The target is N-alpha-acetyltransferase 40 from Pleurocapsales, possibly a single domain of it: MTFKDNEILEIATDEKVWLISIKPCDKERDGQFIRELTRENFYDYFTRTIGWNEERHREEPKFPERYLMLFSESDCIGFLSLREQPNGLYLETLQLLQQYRGHGIGMALMRIVEEVARKKAKDRIQLRVFKDNPVQSLYHRIGFKVIEDRGWCILMEKVLKVA

The starting design is a 90-residue minibinder: MEKEKIEEIIEELKEDVEEEADGDEEMYEKVAEKLDEVGEKYIEALEEKSYKEVLDEMELEAMKVVAKYFSADDTMRLYNALSEIIDEYL

In silico complex, binder last:
């Protein structure tokens, strides 16, 4: 069981309480949002490192079931994907629209990812970050450590304490 | 020994690429052919470079091939798979 669909998350930040709905990805409803936000966030990182294929990026997602969409009321504000590993969770992606960054939502979502890992009896969370991406500082702040650095991309891990 | 490990890394990556291609045989065949070329290049590079140097460079070159044929999210999923494969052959 992954991150629960149709769940409403109450996220208290410095500015206000956000109500964020989690919905399964619908390829037709959400495909353009995923493609546009991913291009906005990652095109420059890919082109500086391993390259970018615009034609493939314009295609509909092959695996829409991998994504959970994040909504504030009726507005899509982002999406995420988690993959289970034998002993951990791998955060494949977590993206928010620019106007929803810097409000504590990302940090609150990461705390929820930790709760999901514990409920699934996983003892760690892993993710990959482009080396120059400033989001690293958020992950360091919440307890992730670099465990692998291959030059262009790093693997970060947070070991969860036994509850 | 090292040649065989490189061959196995490439073959395991091709298995993951085939799954990610999800029945697109034409794309899979193109990617697999280019990955075989990467493997051959880096087997030859063992004459001049250490195994670690070869694996690091091969990883990057293999991912450049993958990125030409997959979306960003699928590419990074395949990168995670390749990294795990390489760890097994260190």
């Amino acid at each position: 069981m992954t991150f629960k669909d149709n769940e409403i998350l109450e996220i208290a930040t410095d500015e206000k309480v956000w109500l964020i709905s989690i919905k399964p990805c619908d390829k037709e409803r959400d495909g353009q949002f995923i493609r546009e936000l991913t291009r906005e966030n990652f095109y420059d990182y890919f082109t500086r490192t391993i390259g970018w294929n615009e034609e493939r990026h314009r295609e509909e997602p092959k695996f829409p079931e991998r994504y959970l969409m994040l909504f504030s009321e009726s507005d899509c504000i982002g999406f995420l994907s988690l993959r289970e590993q034998p002993n951990g969770l791998y955060l494949e992606t977590l993206q928010l629209l620019q106007q929803y960054r810097g409000h504590g939502i990302g940090m609150a979502l990461m705390r929820i990812v930790e709760e999901v890992a514990r409920k699934k009896a996983k003892d760690r969370i892993q993710l990959r970050v482009f080396k120059d991406n400033p989001v690293q500082s958020l992950y360091h702040r919440i307890g992730f450590k670099v465990i692998e650095d291959r030059g262009w991309c790093i693997l970060m891990e947070k070991v969860l304490k036994v509850a | 020994m090292e040649k065989e490990k490189i061959e196995e890394i490439i073959e395991e990556l091709k298995e993951d690429v085939e799954e990610e291609a999800d029945g697109d045989e034409e794309m899979y065949e193109k990617v697999a052919e280019k990955l075989d070329e990467v493997g051959e290049k880096y087997i030859e590079a063992l004459e001049e470079k250490s195994y670690k140097e070869v694996l690091d460079e091969m990883e990057l070159e293999a991912m450049k091939v993958v990125a030409k044929y997959f979306s960003a999210d699928d590419t990074m999923r395949l990168y995670n798979a390749l990294s795990e494969i390489i760890d097994e052959y260190l």

The target's site combines a largely hydrophobic patch (Phe46, Ile50, Trp52), a charged stretch around Arg66, and strands bearing Arg83, Tyr90, Glu92 and Arg128, with Arg150 and Trp152 on a nearby loop. The binder meets it mainly through helices 3 and 4. All structures and binding changes here are computed predictions, not observations.

## Round 1

What does Arg77Tyr + Asn80Gln + Asp87Gln do to the binder? It scores below the starting design. Tyr77 hydrogen-bonds to target Arg83 but gives up the salt bridge to Glu92, while Gln87 loses the one to target Arg150. Gln80 keeps asparagine's contacts. The lost charge pairs may be the cost.

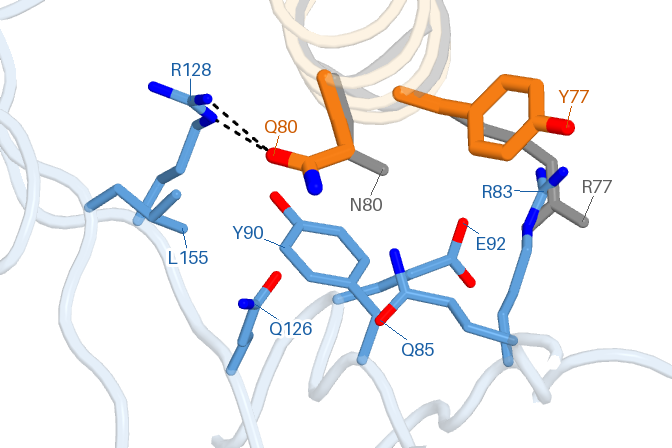
Asn80Gln and Arg77Tyr near target Arg83, Tyr90, Glu92 and Arg128, with old side chains gray, new ones orange and target residues blue. Only one of the repeated predictions is pictured each time, with dashes for its possible hydrogen bonds; some don't hold up in repeat predictions, and the text doesn't count them.

## Round 2

How does Met76Glu + Ser83Tyr fare? It also scores below the start. Binder Met76 lay against target Phe46 and Trp152, an aromatic setting that probably suits a charge poorly, and glutamate makes only glancing contact. Binder Tyr83 gains packing but sacrifices hydrogen bonds to target Arg128 and Glu148.

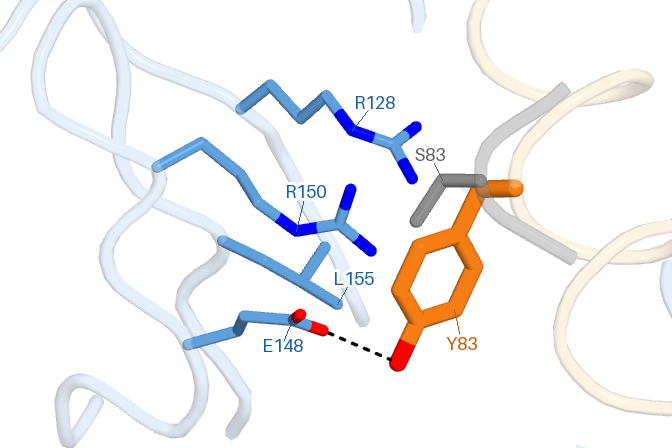
Ser83Tyr beside target Arg128, Glu148, Arg150 and Leu155.

## Round 3

What about Asp22Glu + Lys68Glu + Asp87Glu? The result is level with the start, which remains the current lead. Binder residue 68 bonds to target Asn53 through backbone, so its charge can flip without breaking that link. Glu22 leaves target Phe63 and Glu87 loses target Arg150, suggesting neither contact is essential.

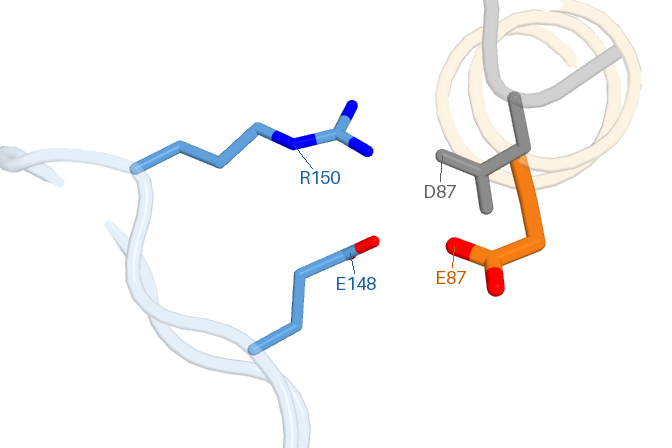
Asp87Glu near target Glu148 and Arg150.

## Round 4

Where does Leu60Pro + Arg77Lys land? Below the current lead. Lys77 loses the salt bridge to target Glu92 yet stays near the like-charged Arg66. Pro60 still touches target Trp152, but proline lacks a backbone NH and may strain helix 3.

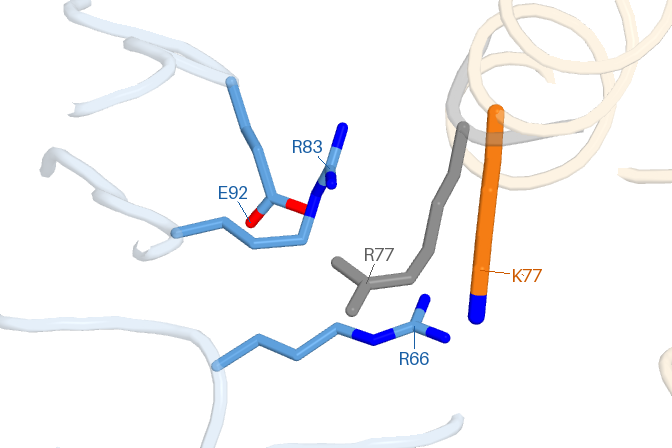
Arg77Lys among target Arg66, Arg83 and Glu92.

## Round 5

What follows from Ala72Pro + Asn80Ser? The design scores above the current lead and replaces it. Pro72 sits at the start of helix 4, where proline is easily accommodated, and adds target His57 to its contacts with Phe46 and Trp52. Ser80 leaves target Tyr90 but hydrogen-bonds to Arg83 as well as Arg128. Binder Ser71 also picks up target Glu60. Either change could be responsible.

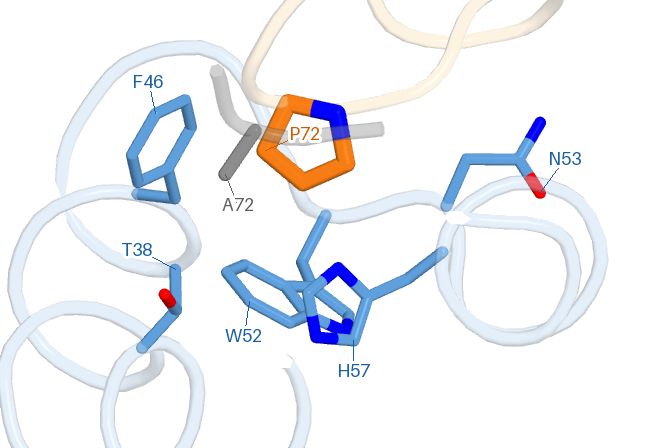
Ala72Pro beside target Phe46, Trp52 and His57.

## Round 6

How does the new lead take Asp74Glu + Glu84Asp? The variant scores below it. Glu74 keeps the salt bridge to target Lys62, and residue 84 merely shifts from brushing target Gln85 to brushing Arg128. These contacts explain little, although binder Ser71 does lose target Glu60.

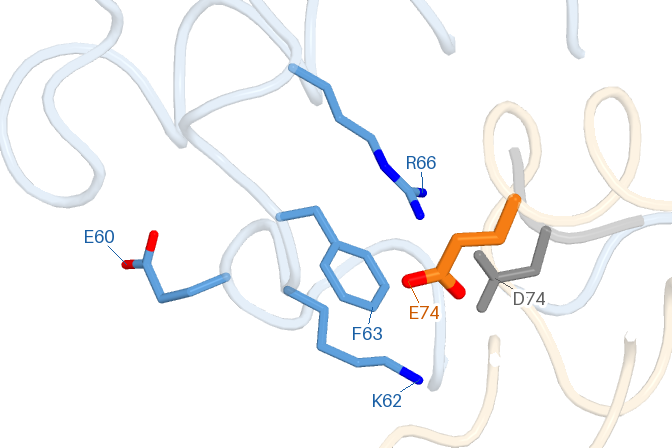
Asp74Glu near target Glu60, Lys62, Phe63 and Arg66.

## Round 7

What is the effect of Met27Glu + Asp74Pro + Ser80Asn? It scores far below the current lead. Glu27, on helix 2, gains salt bridges to target Arg56 and Lys62, but Pro74 has no lasting contact and Asn80 exchanges the bond to target Arg83 for packing on Tyr90. Those losses plausibly outweigh the gain.

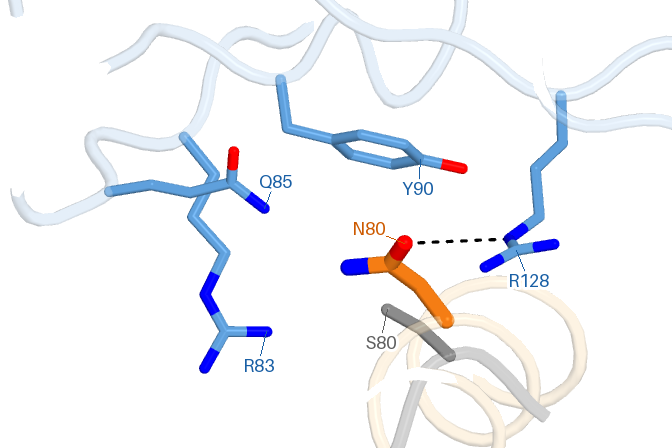
Ser80Asn among target Arg83, Gln85, Tyr90 and Arg128.

## Round 8

And Glu59Asp + Tyr69Arg + Glu84Asn? This combination comes in below the current lead. The shorter Asp59 hydrogen-bonds to target Trp152 but drops its salt bridge to Arg150, a possible cause. Arg69 retains the backbone bond to target Arg56, and Asn84 settles against target Gln85.

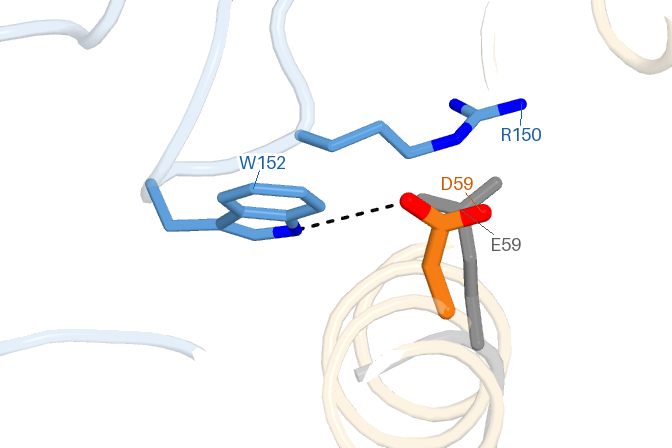
Glu59Asp beside target Arg150 and Trp152.

## Round 9

How does Ala67Arg + Ser80Asn + Ala81Val compare? It scores far below the current lead. Arg67 adds hydrogen bonds around target Ile50 and Asn53, where alanine simply packed, and Val81 just grazes target Arg83. Asn80 bonds to target Tyr90 instead of Arg83 and Arg128. Both returns to asparagine accompany large drops, which implicates position 80 without isolating it.

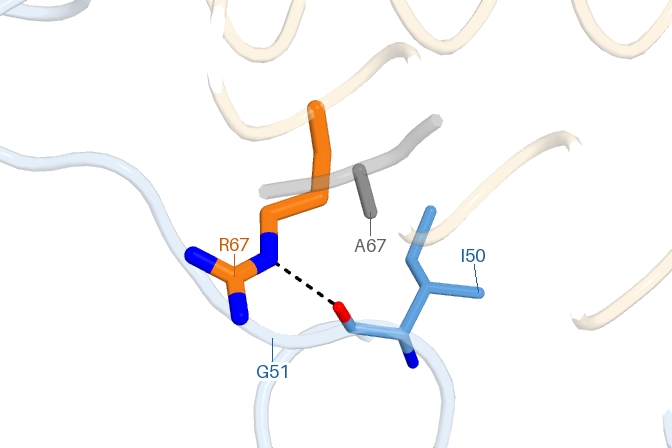
Ala67Arg against target Ile50 and Gly51.

## Round 10

What happens with Met27Val + Arg77Tyr + Tyr79Arg? It roughly ties the current lead. Tyr77 loses its salt bridge but packs against target Arg66, Arg83 and Glu92, so that charge pair appears replaceable, qualifying the reading of round 1. Arg79 keeps target Trp152 while leaving Arg128 and Cys153. Val27, like methionine, hardly reaches target Arg56.

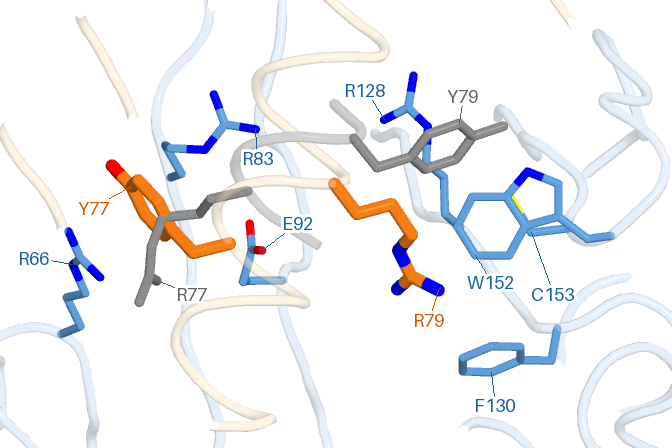
Arg77Tyr and Tyr79Arg near target Arg66, Arg83, Glu92, Arg128 and Trp152.

## Round 11

Where does Lys64Ile + Met76His + Ser80Gly fall? Far below the current lead. Ile64 preserves contact with target Ile50, but His76 abandons target Phe46 and Trp152 for a bond to the Glu92 backbone. Gly80 loses serine's hydrogen bonds and may loosen helix 4. Both central changes are plausible causes.

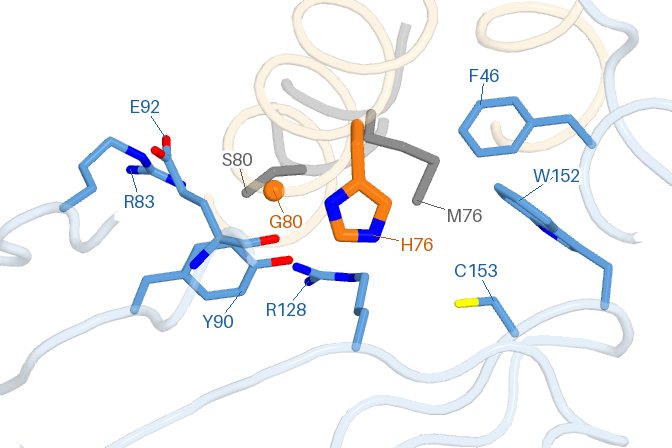
Met76His and Ser80Gly near target Phe46, Arg83, Glu92, Arg128 and Trp152.

## Round 12

What comes of Met27Asp + Tyr69Trp + Glu84Gln? The design scores below the current lead. Asp27 forms a salt bridge to target Arg56, but Trp69 loses the backbone bond to that residue, perhaps because its bulk shifts the helix end. Gln84 remains only loosely in touch with target Gln85.

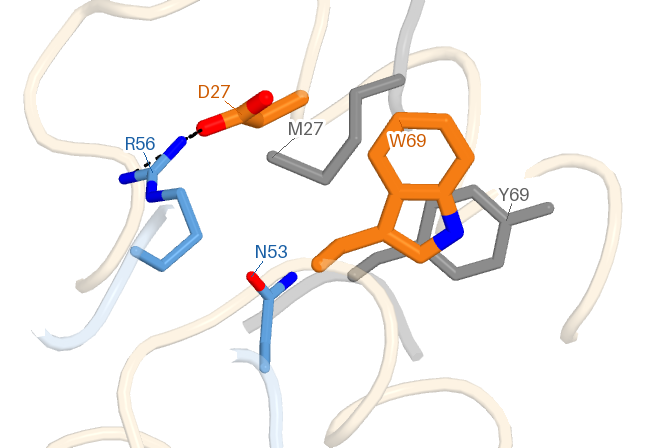
Tyr69Trp and Met27Asp near target Asn53 and Arg56.

## Round 13

How does Asp73Leu + Tyr79Met + Glu84Asp perform? It scores above the current lead and takes its place. Asp73 hydrogen-bonded to target Tyr67 but sat near the like-charged Glu60; leucine instead nestles against Ile34, Pro61 and Tyr67, which probably suits this nonpolar spot better. Met79 keeps target Arg128 and Trp152. Asp84 now forms a salt bridge to target Arg83 and a hydrogen bond to Gln85. It made neither in round 6, so its value seems to depend on context.

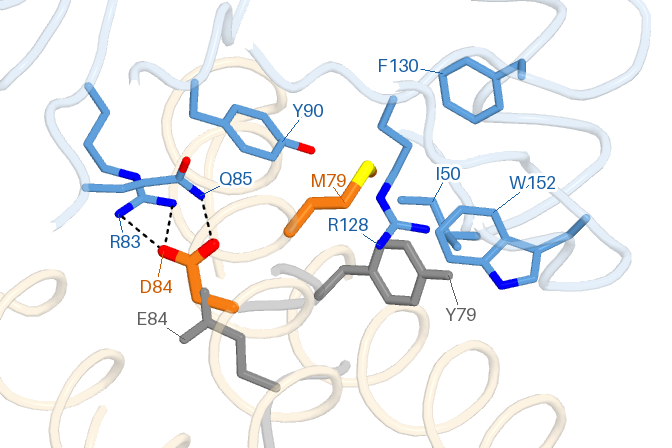
Tyr79Met and Glu84Asp near target Arg83, Gln85, Arg128 and Trp152.

## Round 14

What does Glu20Val + Arg77His do? It scores about even with the current lead, which stays. Val20, on helix 1, keeps a backbone bond to target Lys62 but loses Phe63 and the salt bridge to Arg66. His77 hydrogen-bonds to target Glu92 and removes a positive charge from beside Arg66 and Arg83. Gains and losses may cancel.

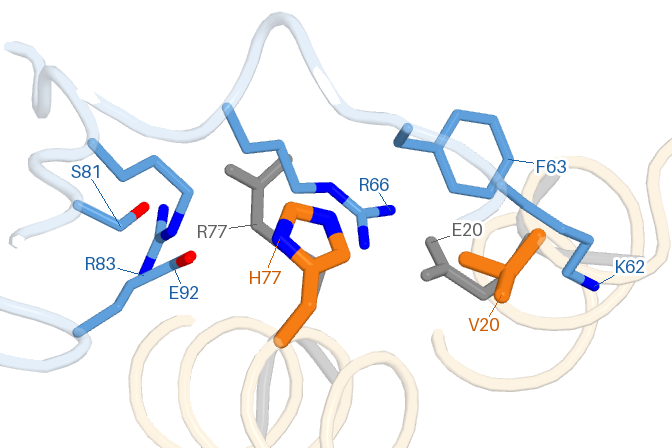
Arg77His and Glu20Val near target Lys62, Arg66, Arg83 and Glu92.

## Round 15

And Glu20Val + Asp56Asn + Arg77His? Again the result is level with the current lead. The only difference from round 14 is binder Asn56, which removes a like-charge approach to target Glu148 but loosens contact with Arg150. Binder Lys52 also loses its bond to the target Asp149 backbone. Position 56 appears to tolerate either residue.

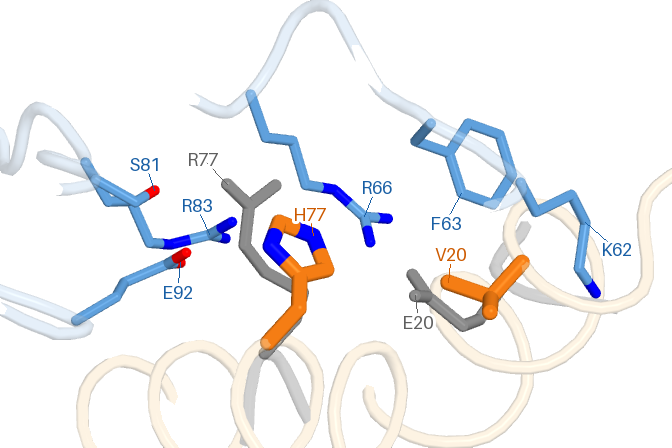
Arg77His and Glu20Val near target Phe63, Arg66, Arg83 and Glu92.

## What this target wants

The best design comes from round 13, carries Ala72Pro + Asp73Leu + Tyr79Met + Asn80Ser + Glu84Asp, and scores far above the start, with a confidently predicted interface: MEKEKIEEIIEELKEDVEEEADGDEEMYEKVAEKLDEVGEKYIEALEEKSYKEVLDEMELEAMKVVAKYFSPLDTMRLMSALSDIIDEYL

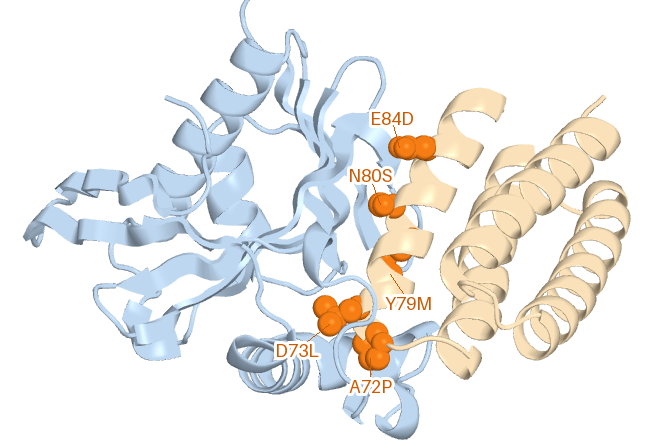
The final complex, with the target pale blue, the binder pale orange and side chains that differ from the start as orange spheres.

The predictions favor a nonpolar beginning to binder helix 4: Pro72 against target Phe46, Trp52 and His57, Leu73 against Ile34, Pro61 and Tyr67, and Met76 against Phe42 and Phe46. Binder Met79 covers target Arg128 and Trp152, while Leu60, Met63 and Ala67 on helix 3 pack around target Trp152 and Ile50.

Around this core, they favor small hydrogen-bonding serines at binder positions 80 and 83, and acids facing the target's positive charges: Glu59 toward Arg150, Asp74 toward Lys62 and Arg66, and Asp84 toward Arg83. Binder position 77 can accept arginine, histidine or tyrosine in contact with target Glu92.

Because changes came in groups, the cautions are inferences. The predictions lean against polar residues at binder position 76, glycine or larger amides at 80, proline at 60 or 74, and replacing Tyr69. Extra salt bridges from position 27 do not rescue the designs that carry them.